Interviewer: The target is the Spy/CpxP family protein refolding chaperone from Rivihabitans pingtungensis: MGHHAMMDPAKVDARLDKLKTDLKLTSAQQGAWQRYAGFVREQAKQHREQFDKMREQTPPAHAPERLERMSEHMQLRMKSLEAMKEETRRFYDGLSESQKATFDQAMPQPRQGKRG

The starting antibody Fv is: VH: EVQLQESGPSLVKPSQTLSLTCSVTGDSITRDDWSWIRKFPGNKLEYMGYINYKGSIYYHPSLKSRISITRDTSKNQHYLQLSSVTTEDTATYYCANDKKGYWGEGTLVTVSA VL: DIVLTQSPATLSVTPGDSVSLSCRASQSVINFLHWYQQKSHESPRLLIKYARLSMSGIPSRFSGSGSGTDFTLSINSVETEDFGMYFCQQDLKEPYTFGGGTKLEIK

Predicted structure:
Amino acid sequence: MGHHAMMDPAKVDARLDKLKTDLKLTSAQQGAWQRYAGFVREQAKQHREQFDKMREQTPPAHAPERLERMSEHMQLRMKSLEAMKEETRRFYDGLSESQKATFDQAMPQPRQGKRG
Amino acid sequence: EVQLQESGPSLVKPSQTLSLTCSVTGDSITRDDWSWIRKFPGNKLEYMGYINYKGSIYYHPSLKSRISITRDTSKNQHYLQLSSVTTEDTATYYCANDKKGYWGEGTLVTVSA
Amino acid sequence: DIVLTQSPATLSVTPGDSVSLSCRASQSVINFLHWYQQKSHESPRLLIKYARLSMSGIPSRFSGSGSGTDFTLSINSVETEDFGMYFCQQDLKEPYTFGGGTKLEIK
Repeated sequence: MGHHAMMDPAKVDARLDKLKTDLKLTSAQQGAWQRYAGFVREQAKQHREQFDKMREQTPPAHAPERLERMSEHMQLRMKSLEAMKEETRRFYDGLSESQKATFDQAMPQPRQGKRG
Repeated sequence: EVQLQESGPSLVKPSQTLSLTCSVTGDSITRDDWSWIRKFPGNKLEYMGYINYKGSIYYHPSLKSRISITRDTSKNQHYLQLSSVTTEDTATYYCANDKKGYWGEGTLVTVSA
Repeated sequence: DIVLTQSPATLSVTPGDSVSLSCRASQSVINFLHWYQQKSHESPRLLIKYARLSMSGIPSRFSGSGSGTDFTLSINSVETEDFGMYFCQQDLKEPYTFGGGTKLEIK
């Protein structure tokens, strides 16, 4: 699951543009959207930068240090997920029931059978 | 509207235990994370610790032997205890949901003989 | 511990000036860097989360930038109510830490 859907900026922008259109946001909701969309774009950028840095690094020579680096990566992923949950909830709670249904359908999901 | 209010003594003697209560209104404390942060004279801030929505606790390592953060979900309150205080614990104590930017008014606690 | 170093310690300006406040982290905090304002006799007020995201109700003259180790809070056209202390705070790695603050004062 991780950051696969969030790595390509063009795909992130396209997803956000489509979601904005599909949500049919009111004028009162535009500020909340800008905050949410800005956060999603920034998170995708940060995930890609971290991925690129990891690809440039030589793995630690010894197994305990490799496990330590893996643990640090997993903690970082958890912090990022918690931030995404926080900002998503903030935006979601201001949506109507029909907008929530649209949002639920548009969110990327891990591949676990047929969800889309 | 979430509101936080600290309460407790403003004067504590050295070696005693500092006890503060944070009363939260406008949301259930079981739905979020709650922290204690103190500001020393000289405008230095220290993040003392938190209790998360599941009740799991984090403490600043320098305070770990003296600090206790607990909650009472039926009263919608969380608590700070800091034992064996010295004059260096004189500070304004805040309870907060710092993740969402909610802070109490703060309470000055002076540790003095 | 991650040390956050704020500069300058004091910034004296006239209302209408635009200013930048610096926060430098001793190691990367990615974008887990947040900005607070604290005026005399008030609680800290969260201005910016995740380096760049303004909290609801924060005037648009406040903006944040940076990532990794170097962060900036910018105030475009300072107003009289903006004077006070500004703190950065990181919550990527425990213990969570604050910078030493920048005092914004009237010249």

Designer: All structures and outcomes here are computed predictions, not measurements.

Interviewer: Numbering each chain sequentially, with H: and L: for the antibody's heavy and light chains and no prefix for the target, what does L:Ser56Ala do?

Designer: Predicted affinity is essentially unchanged, so serine stays. Neither residue at this CDR-L2 position makes a steady target contact.

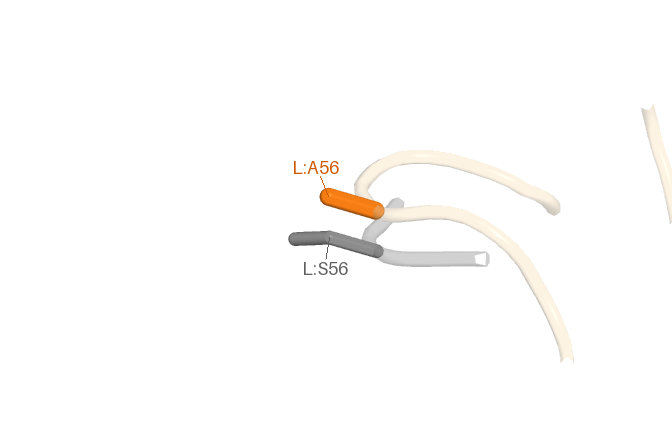
L:Ser56Ala is shown with the old side chain gray and the new one orange; target residues, blue in close-ups, are too distant to appear. Here and below, any dashes link polar atoms that lie close in one sampled model; a bond that most other predictions lack is treated as absent in the text.

Interviewer: What about L:Leu92Val, in CDR-L3?

Designer: It underperforms in silico, and we keep the starting design. Leucine rests against Leu76, whereas the shorter valine only grazes Leu76 and Lys79. L:Asn31 also loses its packing against Gln46, so looser packing may be the cause.

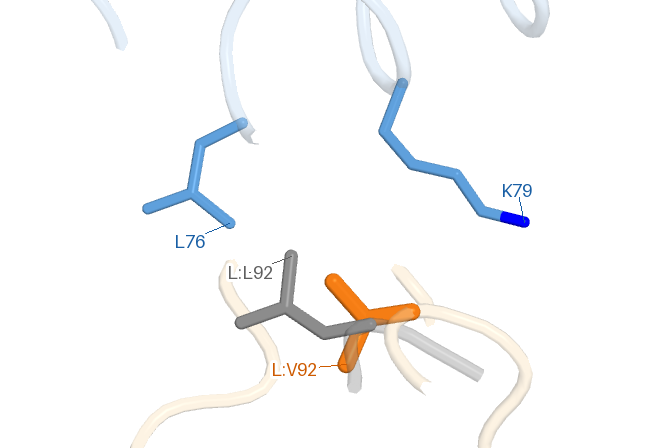
L:Leu92Val is shown with target Leu76 and Lys79.

Interviewer: And L:Asn31Met with L:Phe32Tyr, in CDR-L1?

Designer: Predicted affinity increases, making this the best design so far. Asparagine hydrogen-bonds to Gln43 and touches Gln46; methionine trades that bond for packing across Phe39, Glu42, Gln43 and Gln46, which plausibly suits its long, flexible side chain. Tyrosine lies against Lys79 as phenylalanine does. Lys79 gains a salt bridge to L:Asp91 and loses a hydrogen bond to L:Tyr96. Neither substitution can take sole credit.

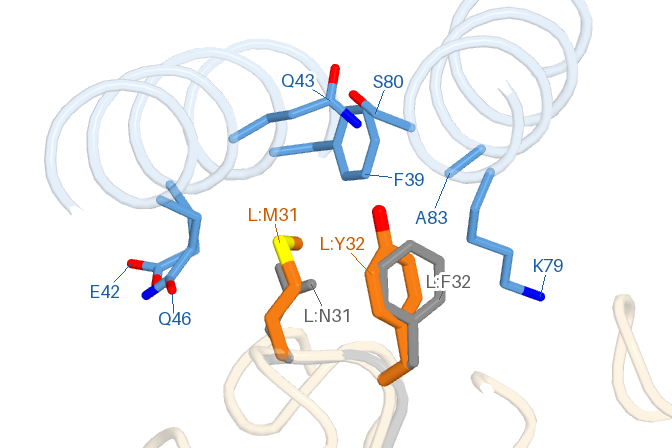
L:Asn31Met and L:Phe32Tyr are shown with target Phe39, Glu42, Gln43, Gln46 and Lys79.

Interviewer: How do L:Tyr50Ile and L:Leu53Ala fare in CDR-L2?

Designer: The calculation strongly disfavors the pair, so it is dropped. The tyrosine covers Phe39, Ala83 and Glu87 and hydrogen-bonds to Glu86, while the leucine meets Arg35 and Phe39. Smaller side chains probably cannot fill that space, but the variant has no reliable pose to inspect.

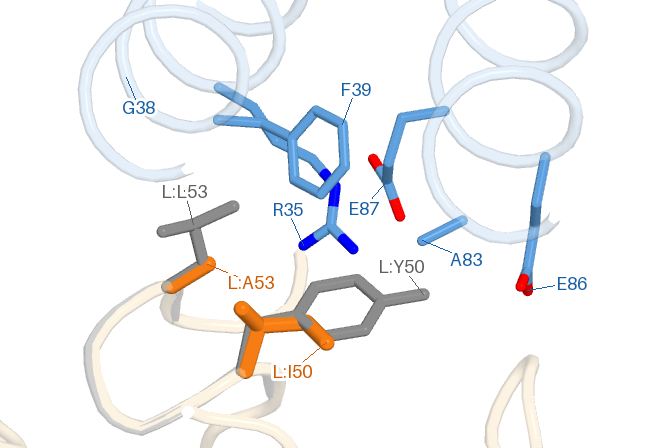
L:Tyr50Ile and L:Leu53Ala are overlaid on the earlier pose near target Arg35, Phe39, Ala83, Glu86 and Glu87.

Interviewer: What happens with L:Leu53Lys?

Designer: The modelled interaction gets weaker, and leucine stays. Lysine keeps the Arg35 contact and forms a salt bridge with Glu87, while L:Tyr32 gains contact with His47. However, lysine leaves Phe39 and brings its positive charge near Arg90, which may outweigh those gains.

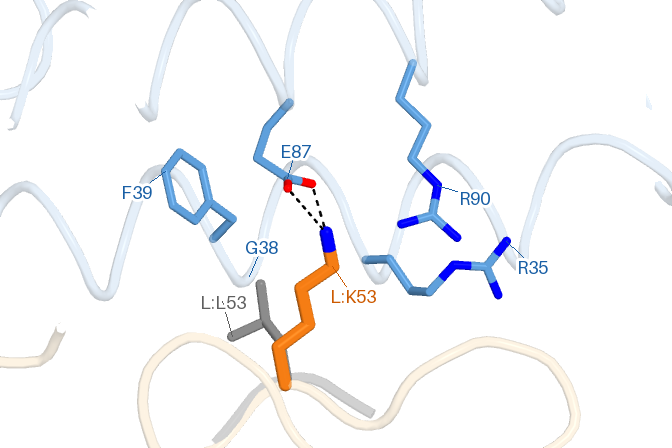
L:Leu53Lys is shown with target Arg35, Phe39, Glu87 and Arg90.

Interviewer: And L:Met31His together with L:Tyr32Glu?

Designer: That variant is far inferior by the score and is set aside. It cannot be placed confidently on the target. I suspect it sacrifices methionine's packing around Phe39 and the ring against Lys79, with glutamate's charge failing to compensate.

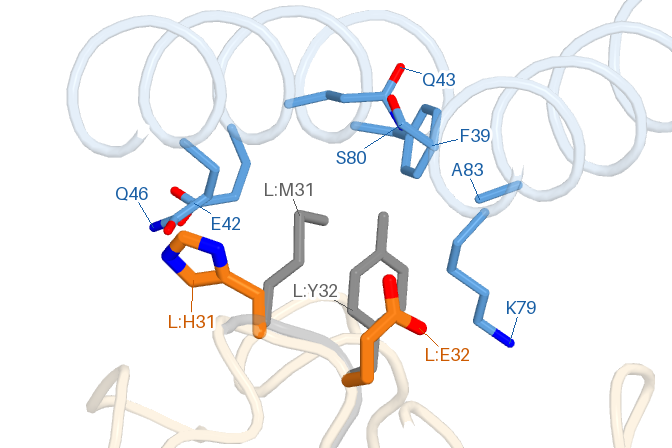
L:Met31His and L:Tyr32Glu are overlaid on the earlier pose near target Phe39, Gln43 and Lys79.

Interviewer: What does L:Tyr50Gly do alone?

Designer: Predicted affinity decreases sharply, so tyrosine remains. No dependable pose emerges, but glycine has no side chain to cover Phe39, Ala83 and Glu87, and it makes the backbone more flexible. This single substitution points to the tyrosine as an anchor.

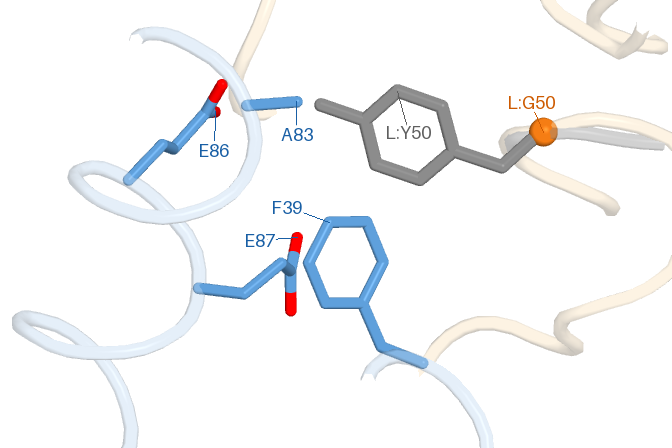
L:Tyr50Gly is overlaid on the earlier pose near target Phe39, Ala83, Glu86 and Glu87.

Interviewer: How about L:Leu53Gly with L:Asp91Met?

Designer: They roughly tie with the best design so far in silico and are not adopted. Glycine loses Phe39 and only brushes Arg35. Methionine gives up the Lys79 salt bridge but preserves the backbone hydrogen bond. Meanwhile, L:Tyr50 gains packing against Glu86 and L:Tyr96 hydrogen-bonds to Lys79, possibly offsetting the losses.

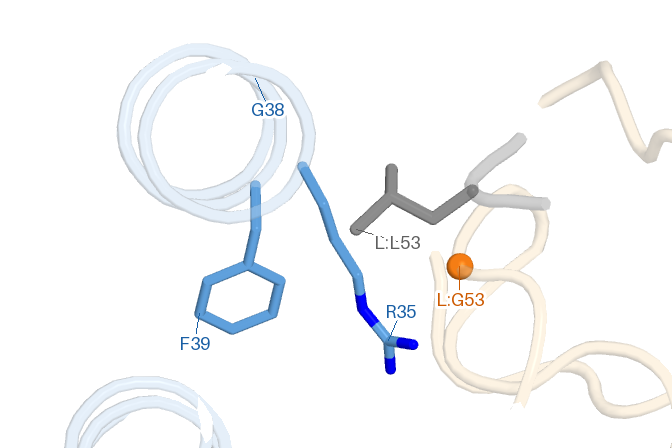
L:Leu53Gly is shown with target Arg35, Gly38 and Phe39.

Interviewer: What comes of L:Tyr32Leu?

Designer: It underperforms badly in silico, and tyrosine is retained. Leucine still meets Lys79, but the antibody shifts. Despite some new contacts, L:Tyr50 leaves Glu87, L:Ser54 loses its backbone hydrogen bond to Arg35, and the L:Asp91 salt bridge breaks. The ring may help position the wider interface.

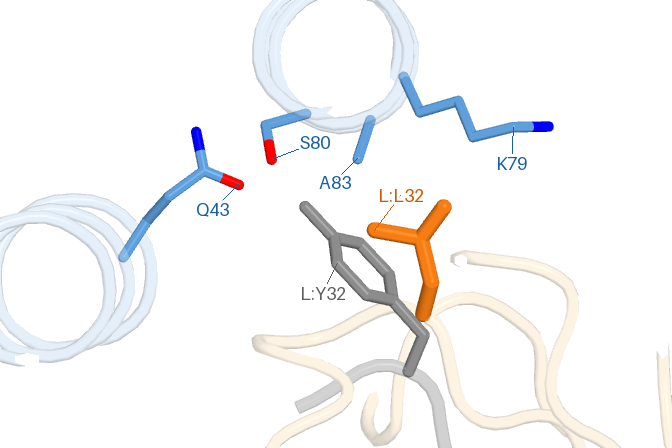
L:Tyr32Leu is shown with target Gln43, Lys79, Ser80 and Ala83.

Interviewer: And L:Met31Ser with L:Tyr32Phe?

Designer: The modelled interaction gets much weaker, so neither is kept. Serine replaces methionine's broad packing with a glancing touch on Gln46. Phenylalanine still lies against Lys79, which swaps its L:Asp91 salt bridge for a hydrogen bond to L:Tyr96. Lost methionine packing is a plausible cause, though this pair does not isolate it.

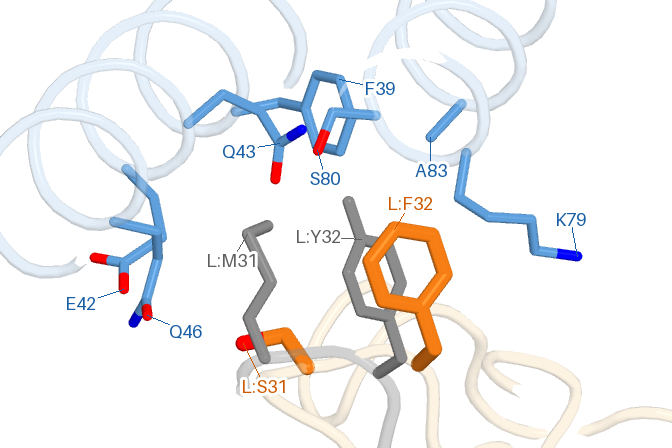
L:Met31Ser and L:Tyr32Phe are shown with target Phe39, Glu42, Gln43, Gln46 and Lys79.

Interviewer: What about L:Ile30Ala plus L:Tyr32Ile?

Designer: The calculation disfavors them, and both are dropped. Alanine keeps the Gln46 contact but loses Gln50, while the new isoleucine still meets Lys79. The pose shifts, again parting L:Tyr50 from Glu87 and L:Ser54 from Arg35. Either substitution could contribute.

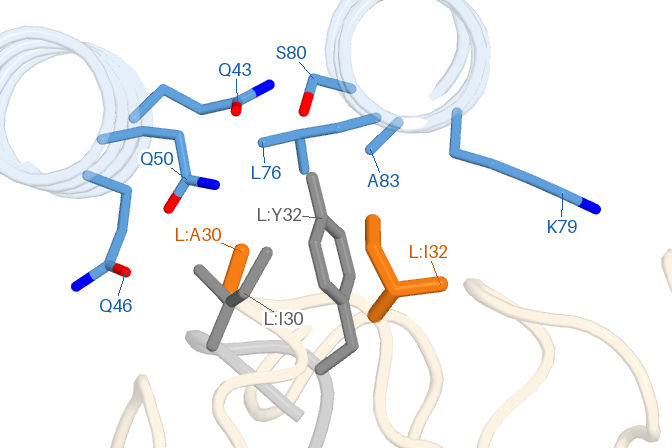
L:Ile30Ala and L:Tyr32Ile are shown with target Gln46, Gln50, Leu76 and Lys79.

Interviewer: Suppose L:Arg52Lys is combined with L:Leu92Val?

Designer: This variant is superior by the score and becomes the best design so far. Lysine preserves arginine's salt bridge to Glu42. Valine gives up leucine's packing, here against Lys79, and just brushes Leu76, while L:Tyr32 gains a hydrogen bond to His47. Valine alone is disfavored in the starting design, so lysine may be responsible, but the background has changed too.

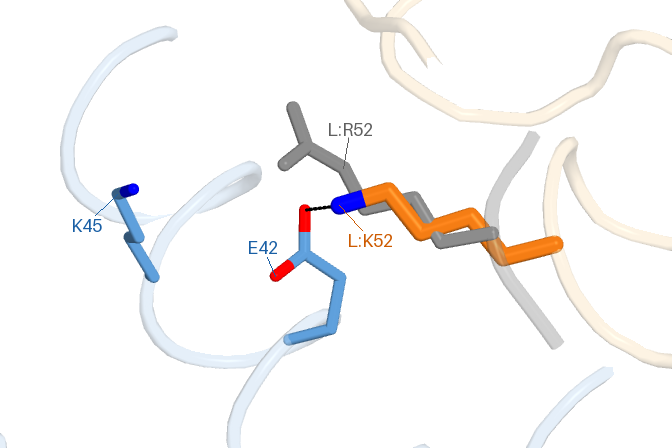
L:Arg52Lys is shown with target Glu42 and Lys45.

Interviewer: How does L:Ser28Leu with L:Tyr32Leu compare?

Designer: Predicted affinity decreases steeply, so neither carries forward. L:Leu28 packs against Gln50 and Leu76, where serine hardly reaches Gln50. But L:Leu32 retains only the Lys79 contact, losing tyrosine's hydrogen bonds to Gln43 and His47, and L:Asp91 loses both links to Lys79. That fits the earlier cost of removing this ring.

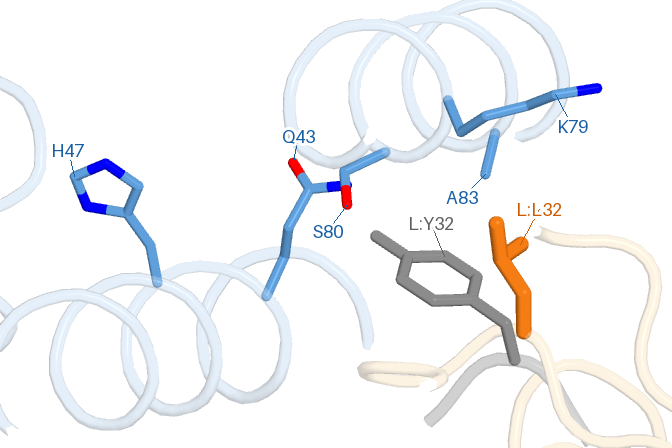
L:Tyr32Leu is shown with target Gln43, His47 and Lys79.

Interviewer: And L:Ile30Thr with L:Tyr50Val?

Designer: The pair is heavily disfavored by the calculation and is discarded. Isoleucine spans Gln46, His47, Gln50 and Leu76, and tyrosine covers the Phe39 patch. The new contacts are unknown without a trustworthy pose, but both smaller residues probably offer less packing.

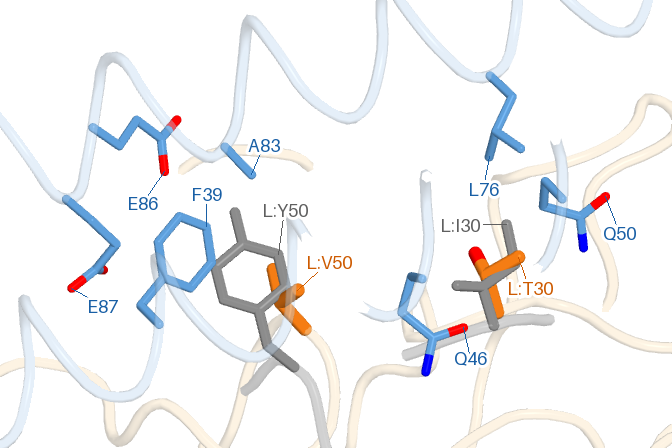
L:Ile30Thr and L:Tyr50Val are overlaid on the earlier pose near target Phe39, Gln46, Gln50, Leu76 and Ala83.

Interviewer: What about H:Lys99Leu, in CDR-H3, with L:Leu53Asp?

Designer: This variant underperforms in silico and is not retained. Either heavy-chain residue only skims Glu86. Aspartate forfeits L:Leu53's packing against Arg35, Phe39 and Glu87 and puts a negative charge near Glu87. That seems the likelier cause, though it is not tested alone.

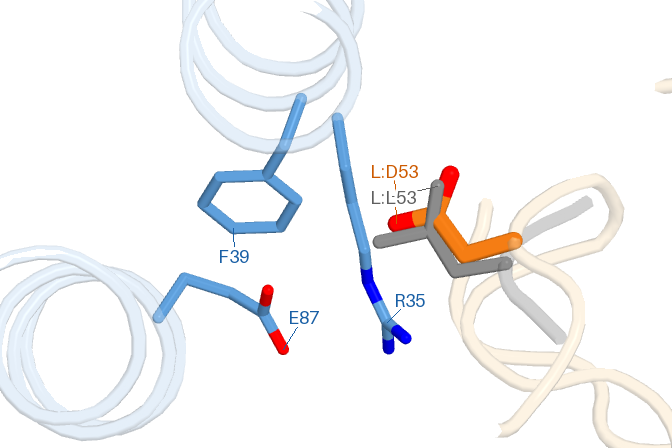
L:Leu53Asp is shown with target Arg35, Phe39 and Glu87.

Interviewer: What does L:Met55Glu do?

Designer: The modelled interaction gets stronger, and the substitution is kept. Methionine at this CDR-L2 position has no steady target contact, whereas glutamate forms salt bridges with Arg35 and Arg90. Pairing with both arginines apparently outweighs the loss of L:Tyr50's hydrogen bond to Glu86.

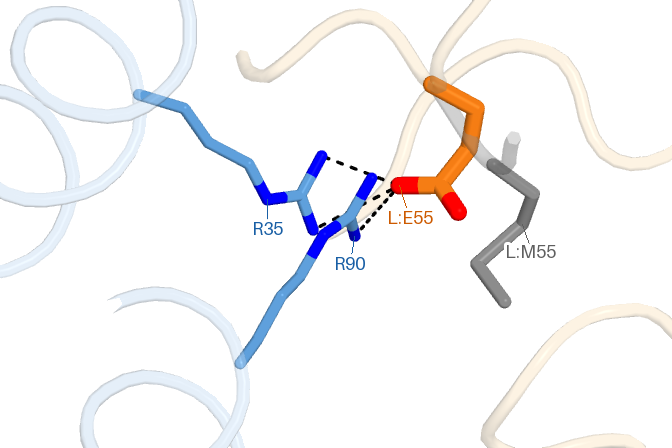
L:Met55Glu is shown with target Arg35 and Arg90.

Interviewer: Which design is best overall?

Designer: The one carrying L:Asn31Met, L:Phe32Tyr, L:Arg52Lys, L:Met55Glu and L:Leu92Val. It far outperforms the start in silico, with a confidently predicted interface: VH: EVQLQESGPSLVKPSQTLSLTCSVTGDSITRDDWSWIRKFPGNKLEYMGYINYKGSIYYHPSLKSRISITRDTSKNQHYLQLSSVTTEDTATYYCANDKKGYWGEGTLVTVSA VL: DIVLTQSPATLSVTPGDSVSLSCRASQSVIMYLHWYQQKSHESPRLLIKYAKLSESGIPSRFSGSGSGTDFTLSINSVETEDFGMYFCQQDVKEPYTFGGGTKLEIK

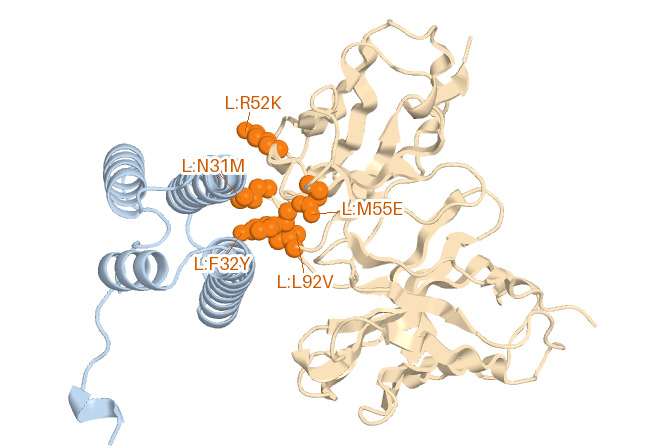
The final complex shows the target in pale blue and the binder in pale orange, with substituted side chains as orange spheres.

Interviewer: So what does this target want from a binder?

Designer: The predictions favor light-chain loops packed broadly against its helices. That means tyrosine at L:50 over Phe39, Ala83 and Glu87, and an aromatic ring at L:32 against Lys79, where tyrosine can also hydrogen-bond to Gln43 and His47. Sizeable nonpolar residues appear to suit L:30 and L:31, though that evidence comes from paired substitutions.

They also favor matched charges: glutamate at L:55 for Arg35 and Arg90, and probably a positive residue at L:52 for Glu42. L:Asp91 pairs with Lys79, although that salt bridge seems replaceable. They argue against small or aliphatic replacements for the two anchoring tyrosines, and against either charge at L:53, where Glu87 and Arg90 both lie close.